Q: What is the target?

A: It is a polymerase nucleotidyl transferase domain-containing protein from an unclassified Anaerolineae bacterium, or possibly one domain of it. The site combines a helix, a strand and nearby loops.

Q: Here are the sequences.

Target: MAQSVAQISRLHGLDKKARLSRAVRASLSNFQNRALAMYPDAISRIILYGSYARGDATPESDLDVMVVIRREKQPTKTYIGGPGDIRWKKLVNAAVDSMVDDGPFVSVMVVGEEMYQSELPVTEAARDEGMVLWTAQPT

Starting 68-residue minibinder: NELLKILEKIKVEDLGEMVELVKEFFEGGELEKAKEVKKELIKKLKKNKDKIDEEEEKEVLRELQMFQ

In silico complex, binder last:
């Protein structure tokens, strides 16, 4: 056997990424670079999800990106990624600034690790269908 | 398509009204209508880029992040 099932699955993931248009790939690269420049230590994952990850996007589809924030040492009363979280505001700015001409609207969702692991439809979709664009090194 | 007819009549200087429609449909639970207005708003921004101040365009796009 030249390849395992796991290797074939990884090759299919790379093939899906190559099928994204140049504009989509540029927007994803722009966003990833901007987000990691601002929060190199706080971000645990950046995930493409939604129709572009499934392969059924139309030209009018949002480019859905999820940013997962590491568990914090101290619990906070503010929901991670909500409008009151400054990181959400900064990542929203990065999403808008990552858009290119003739490219899609870049939609960002920011969640903590606990929310990412929850059984909400959006987080289940990100885990089941998402394409991991970047992941932090294990700590 | 009654919603599309209304949307086509909204002028570039009144794009704030489209943001309010997205918000009203989203908060009212009419998620598909909110998505339709959002798509048309983004189309108008792209078609009229030369007529819209860049910072005003970005503020509209930032506001739309609230309604996903």
């Amino acid at each position: 056997m030249a390849q395992s099932v796991a290797q074939i699955s990884r090759l299919h993931g790379l093939d899906k990424k190559a099928r994204l248009s140049r504009a989509v790939r540029a927007s994803l690269s722009n966003f990833q670079n901007r987000a990691l420049a601002m929060y190199p230590d706080a971000i645990s994952r950046i995930i493409l999800y939604g129709s572009y990850a499934r392969g059924d996007a139309t030209p009018e589809s949002d480019l859905d990106v999820m940013v997962v924030i590491r568990r914090e040492k101290q619990p906070t009363k503010t929901y991670i990624g909500g409008p009151g979280d400054i990181r959400w505001k900064k990542l929203v700015n990065a999403a808008v600034d990552s858009m290119v001409d003739d490219g899609p609207f870049v939609s960002v969702m920011v969640v903590g690790e606990e929310m990412y692991q929850s059984e909400l439809p959006v987080t289940e979709a990100a885990r089941d269908e998402g394409m991991v664009l970047w992941t932090a090194q294990p700590t | 398509n009654e919603l599309l007819k209304i949307l086509e009549k909204i002028k570039v200087e009144d794009l704030g009204e489209m943001v309010e429609l997205v918000k009203e449909f989203f908060e009212g639970g009419e998620l598909e209508k909110a998505k339709e207005v959002k798509k048309e708003l983004i189309k108008k921004l792209k078609k009229n880029k030369d007529k819209i101040d860049e910072e005003e365009e970005k503020e509209v796009l930032r506001e739309l992040q609230m309604f996903q």

How do they meet?

A: The binder's third and fourth helices and its tail face the target's helix around V92 and V96, its strand from V106 to M109, and loops carrying E60, D62 and F105. Every structure and effect here comes from comparing computed interfaces, not from measurement.

Q: The starting design is the current lead. What happens with K58F and Q68E?

A: The variant is a much poorer predicted binder. Binder K58 lies against target V96 and forms a salt bridge with D97, while binder Q68 hydrogen-bonds to S107 and the V108 backbone. Phenylalanine cannot make that bridge, and glutamate lacks glutamine's hydrogen-bond donor. The variant cannot be placed reliably, so these explanations are inferences.

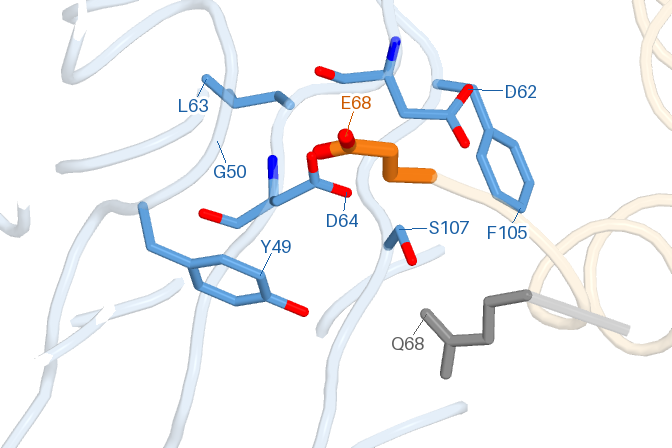
Q68E overlaid on the earlier pose near target D62, F105 and S107, with the old side chain gray, the new one orange and target residues blue. Throughout, dashed lines are the polar contacts of just the one model drawn; the text counts only contacts that most of the models share.

Q: What about K38V with M66V?

A: That pair gives a far poorer predicted binder. Binder K38 pairs with target D62 and touches F105, and binder M66 reaches P83 and W88. Valine is short, uncharged and less suited to helices, so it may serve neither role. Its contacts are uncertain because the model settles on no arrangement.

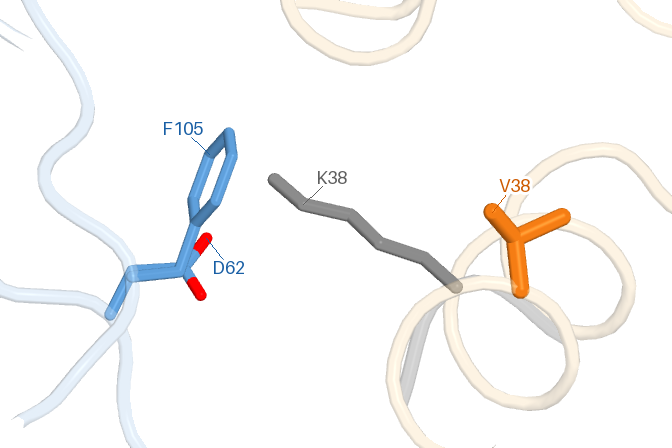
K38V beside target D62 and F105.

Q: And K58V, L61V, L64K and M66Q?

A: This too is a much poorer predicted binder, with no dependable placement. Binder L61 normally sits against target V96, M99 and F105, and L64 also touches F105. Shrinking one leucine and putting a charge in place of the other plausibly weakens this hydrophobic cluster. Position 58 also gives up its charge, and 66 becomes more polar.

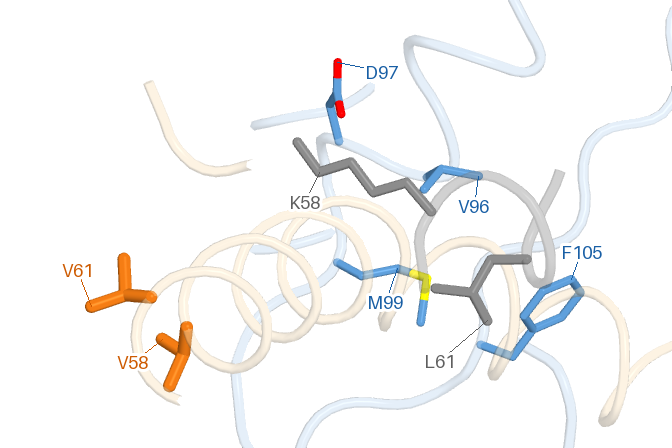
L61V and K58V overlaid on the earlier pose, by target V96, D97, M99 and F105.

Q: How do K39N, K46R, Q65L and M66L fare?

A: They make a far poorer predicted binder. In the current lead, K39 forms a salt bridge with target E60, and K46 hydrogen-bonds to the G103 backbone. Binder Q65 touches V92 and F105 while hydrogen-bonding to the backbone of V106 and V108. Leucine's side chain cannot make such bonds, a likely cost, though the pose is unresolved and the other substitutions may contribute.

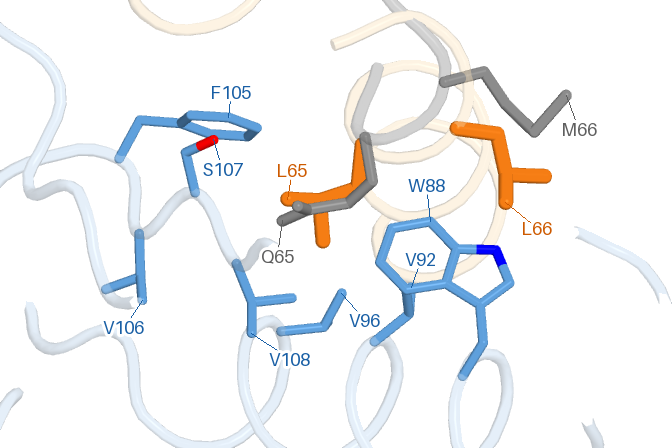
Q65L and M66L near target W88, V92, F105, V106 and V108.

Q: What if Q65L comes with just I42V?

A: Again the result is a much poorer predicted binder, with its position on the target in doubt. Binder I42 rests on target F105, and valine is one carbon smaller. That is a modest change beside removing the amide at 65, so suspicion falls on leavingding the target's strand without a polar partner, although neither substitution is tested alone.

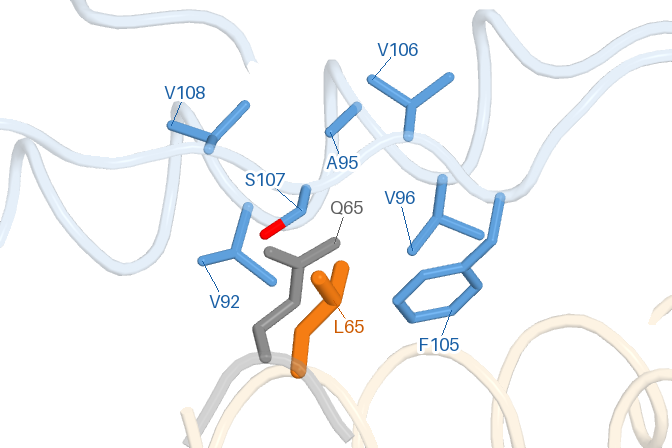
Q65L among target V92, F105, V106 and V108.

Q: What comes of K38D, K58M, L61F and R62Y?

A: A far poorer predicted binder comes of them. Aspartate at 38 would face target D62 with a like charge, and methionine at 58 cannot form the bridge to D97. Aromatic rings also replace binder L61 and R62, both of which touch target V96. With no trustworthy pose, the effect of the rings cannot be separated from that of the charges.

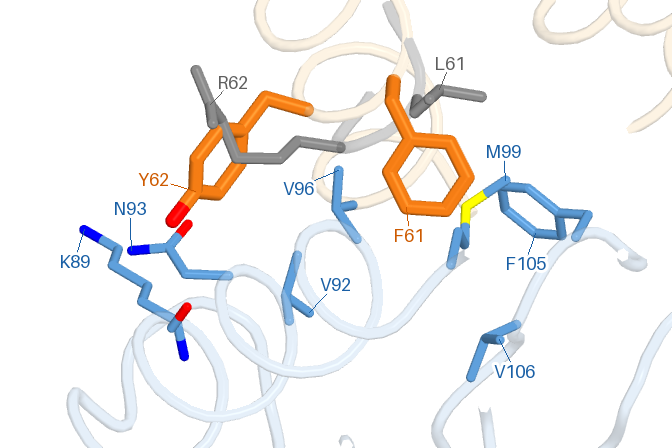
R62Y and L61F overlaid on the earlier pose, near target V92, N93, V96, M99 and F105.

Q: How about two tryptophans, L61W and Q65W?

A: The design becomes a much poorer predicted binder and finds no clear fit. These binder positions lie one helical turn apart, and both touch target F105. Two such bulky rings may crowd each other and displace the hydrogen bonds to the strand.

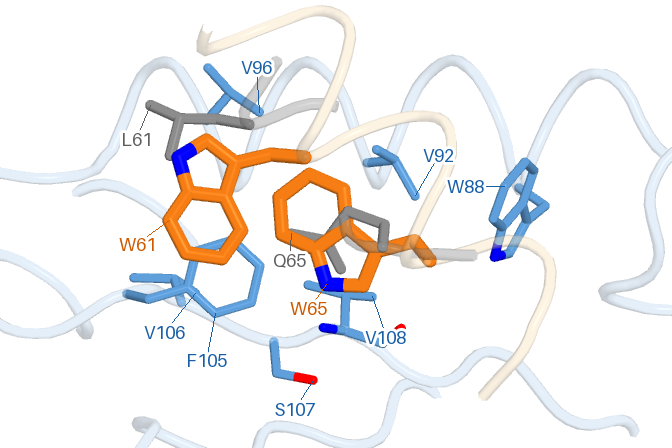
Q65W and L61W with target V92, V96, F105, V106 and V108.

Q: What do I42L, K43E, L61E and Q65L do?

A: Together they yield a far poorer predicted binder whose docking is uncertain. Glutamate at 61 would bring a charge against the target's hydrophobic V96, M99 and F105, and position 65 again loses its amide. Leucine reshapes the side chain at 42, beside F105, while binder K43 has no consistent contact to lose.

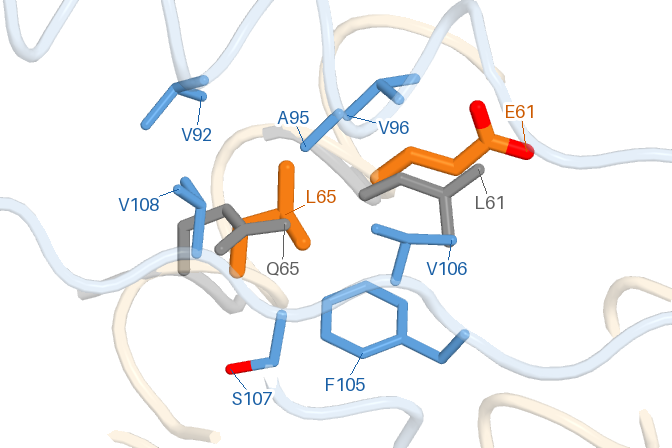
Q65L and L61E overlaid on the earlier pose, near target V92, V96, F105 and V106.

Q: And I6R, R62K, Q65K and M66K?

A: This set is a much poorer predicted binder. Lysines at 65 and 66 would put charges near target V92, F105 and W88, where neutral side chains sit in the current lead. R62K keeps its charge beside V92 and V96. Binder I6, in the first helix, makes no steady target contact, so arginine there might act through the fold. No reliable pose is available to check this.

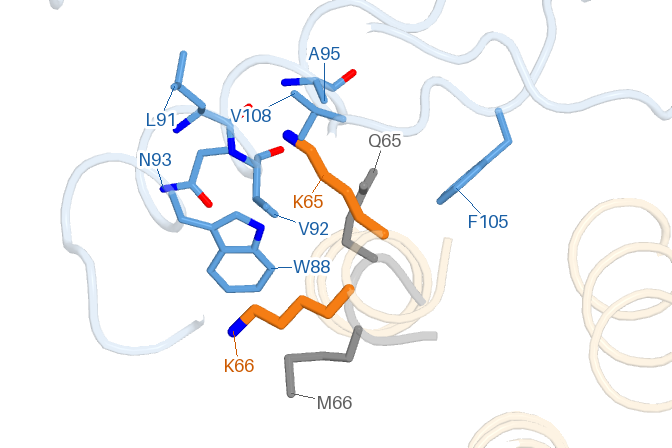
Q65K and M66K overlaid on the earlier pose, near target W88, V92, F105 and V108.

Q: What is the outcome of K43R with Q68I?

A: It is a far poorer predicted binder. Neither lysine nor arginine at 43 contacts the target steadily. At the binder's tail, Q68's hydrogen bonds to S107 and the V108 backbone disappear, and isoleucine only grazes target D62. This suggests that the tail needs suitable hydrogen-bonding groups to hold the strand.

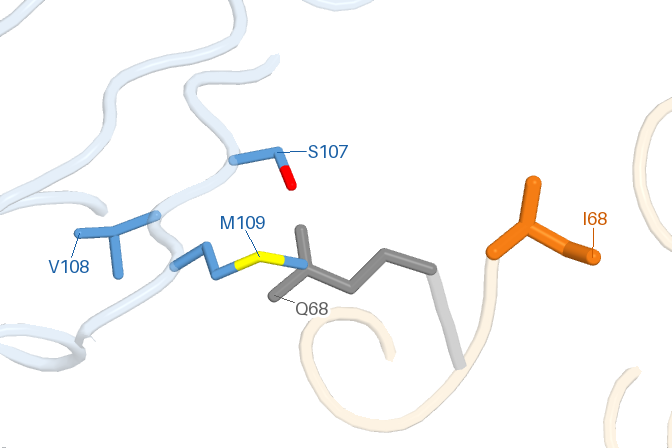
Q68I near target S107, V108 and M109.

Q: What about E57S and Q65N?

A: The pair makes a better predicted binder and becomes the current lead. Asparagine keeps the amide on a shorter side chain, still touching target V92 and F105 and hydrogen-bonding to the V106 and V108 backbone. Binder R62 gains a hydrogen bond to target N93. Position 57, in the fourth helix, has no steady contact before or after. The shorter amide may seat the helix more closely, but E57S could share the credit.

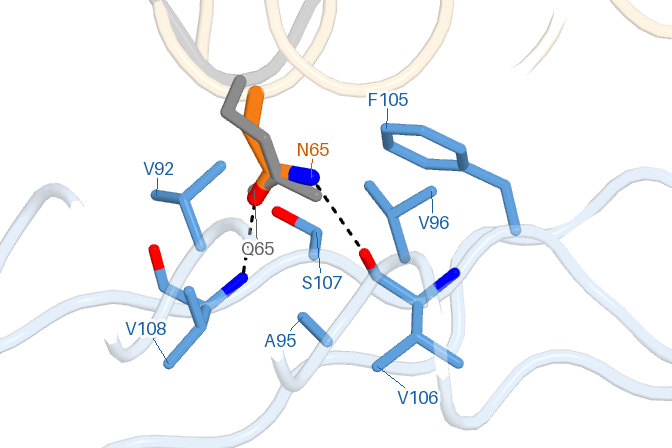
Q65N beside target V92, F105, V106 and V108.

Q: From that design, how do L61I and N65D fare?

A: They give a much poorer predicted binder than the current lead. Aspartate has nearly asparagine's shape, but is charged and cannot donate a hydrogen bond to a backbone carbonyl. Isoleucine branches nearer the helix and may fit target V96, M99 and F105 less well. The new contacts cannot be established.

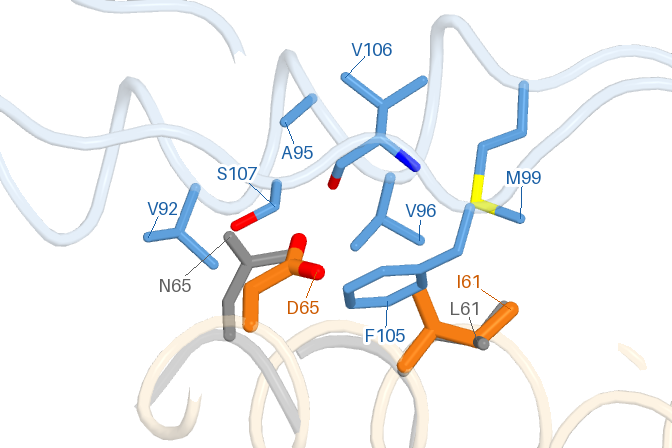
N65D and L61I overlaid on the earlier pose, near target V96, M99, F105 and V106.

Q: And N65D with R62F?

A: That is also a far poorer predicted binder, with no settled pose. Phenylalanine might cover target V92 and V96, but cannot reproduce R62's hydrogen bond to N93. Both aspartate variants fare badly, consistent with the strand favoring a neutral partner at 65.

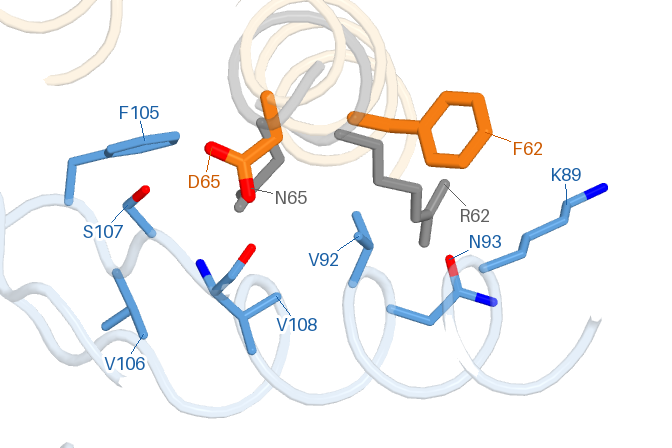
N65D and R62F overlaid on the earlier pose, near target V92, N93, V106 and V108.

Q: What happens with K39R, I42L, L61M and N65S?

A: The outcome is a much poorer predicted binder. Arginine keeps the charge near target E60, and positions 42 and 61 stay hydrophobic beside F105, though with different shapes. Serine is polar but may be too short to span the V106 and V108 backbone. The placement is too uncertain to single out a cause.

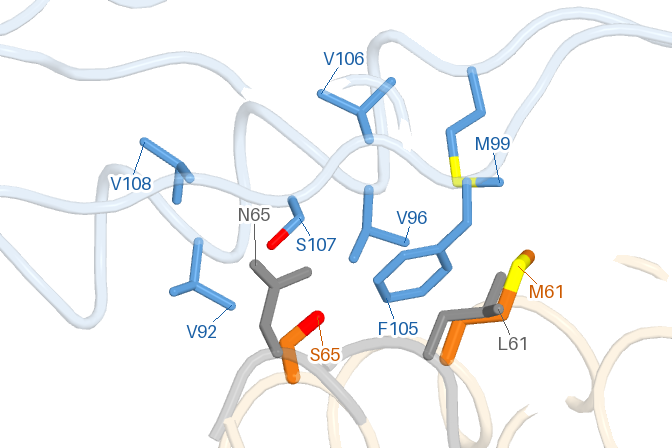
N65S and L61M among target V96, M99, F105, V106 and V108.

Q: How about K39I, D53P, L61F and E63Q?

A: This variant is a better predicted binder, and all four substitutions carry forward into the current lead. F61 touches target V96, M99 and F105 as leucine does, perhaps filling the space more fully, while binder N65 loses contact with F105. I39, like the lysine it replaces, lies against target E60. Position 53, in a loop, and position 63, in the fourth helix, have no steady contacts either way, though proline may stiffen that loop. The contacts don't reveal which change helps, and L61F also appears in the much poorer variant carrying K38D.

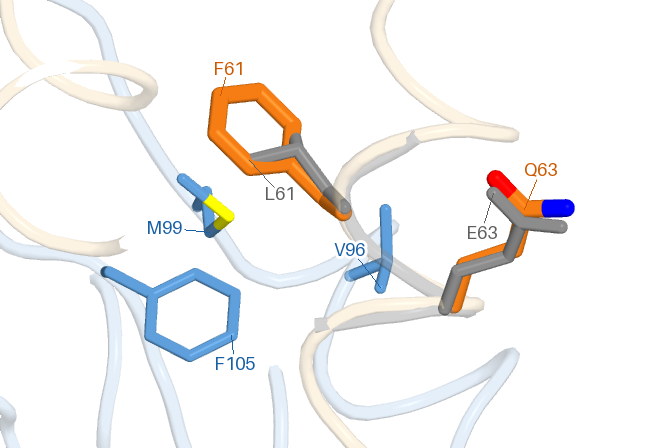
L61F and E63Q, shown with target V96, M99 and F105.

Q: What do I39F, K46R, R62Q and N65H bring?

A: They produce a far poorer predicted binder. F39 still touches target E60, and R46 keeps the hydrogen bond to G103. H65 retains the strand's backbone bonds and the V92 contact, adding W88, F105, S107 and V108. Q62 touches V92 and hydrogen-bonds to N93 but loses V96. Binder K58 also loses V96, and K43 loses the contact and salt bridge it has with E60 in the current lead. The larger side chains may shift the helices, so added contacts need not mean a better fit.

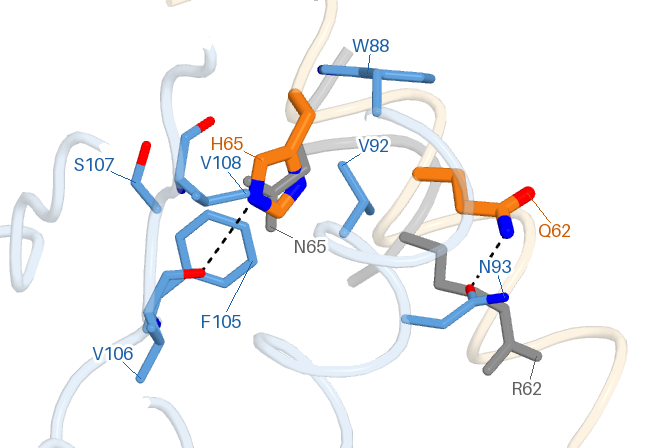
N65H and R62Q near target W88, V92, N93, F105, V106 and V108.

Q: Which design is best overall?

A: The one carrying K39I, D53P, E57S, L61F, E63Q and Q65N. It is a much better predicted binder than the start, with a confidently modelled interface.

Final sequence: NELLKILEKIKVEDLGEMVELVKEFFEGGELEKAKEVKIELIKKLKKNKDKIPEEESKEVFRQLNMFQ

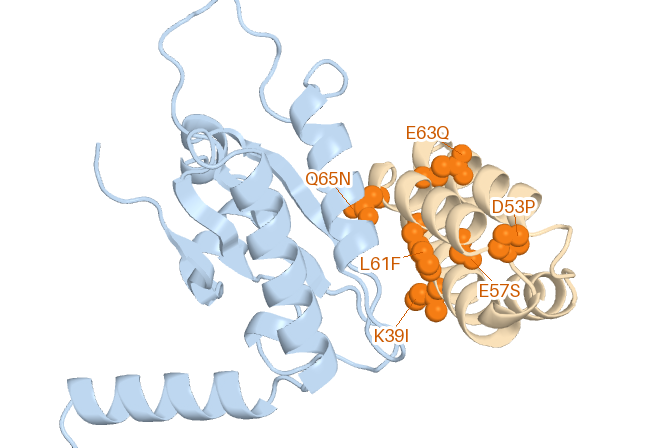
The final complex, with the target pale blue, the binder pale orange and side chains that differ from the start as orange spheres.

Q: What does this target want from a binder?

A: The predictions favor hydrophobic cover for target V96, M99 and F105, supplied by binder F61, with I42 and L64 also against F105. They favor neutral amides along the target's strand: N65 for the V106 and V108 backbone, and Q68 for S107 and V108. Binder R62 lies across V92, N93 and V96, and K46 bonds to the G103 backbone. Around the rim, binder K38, K43, K49 and K58 pair with target D62, E60, D101 and D97 respectively, while position 39 tolerates isoleucine.

They disfavor designs that replace the amide at 65 or 68, put charge into the hydrophobic cluster, or remove the positive charge at 38 or 58. Every trial combines substitutions, so these preferences are firmer as a pattern than for any single residue.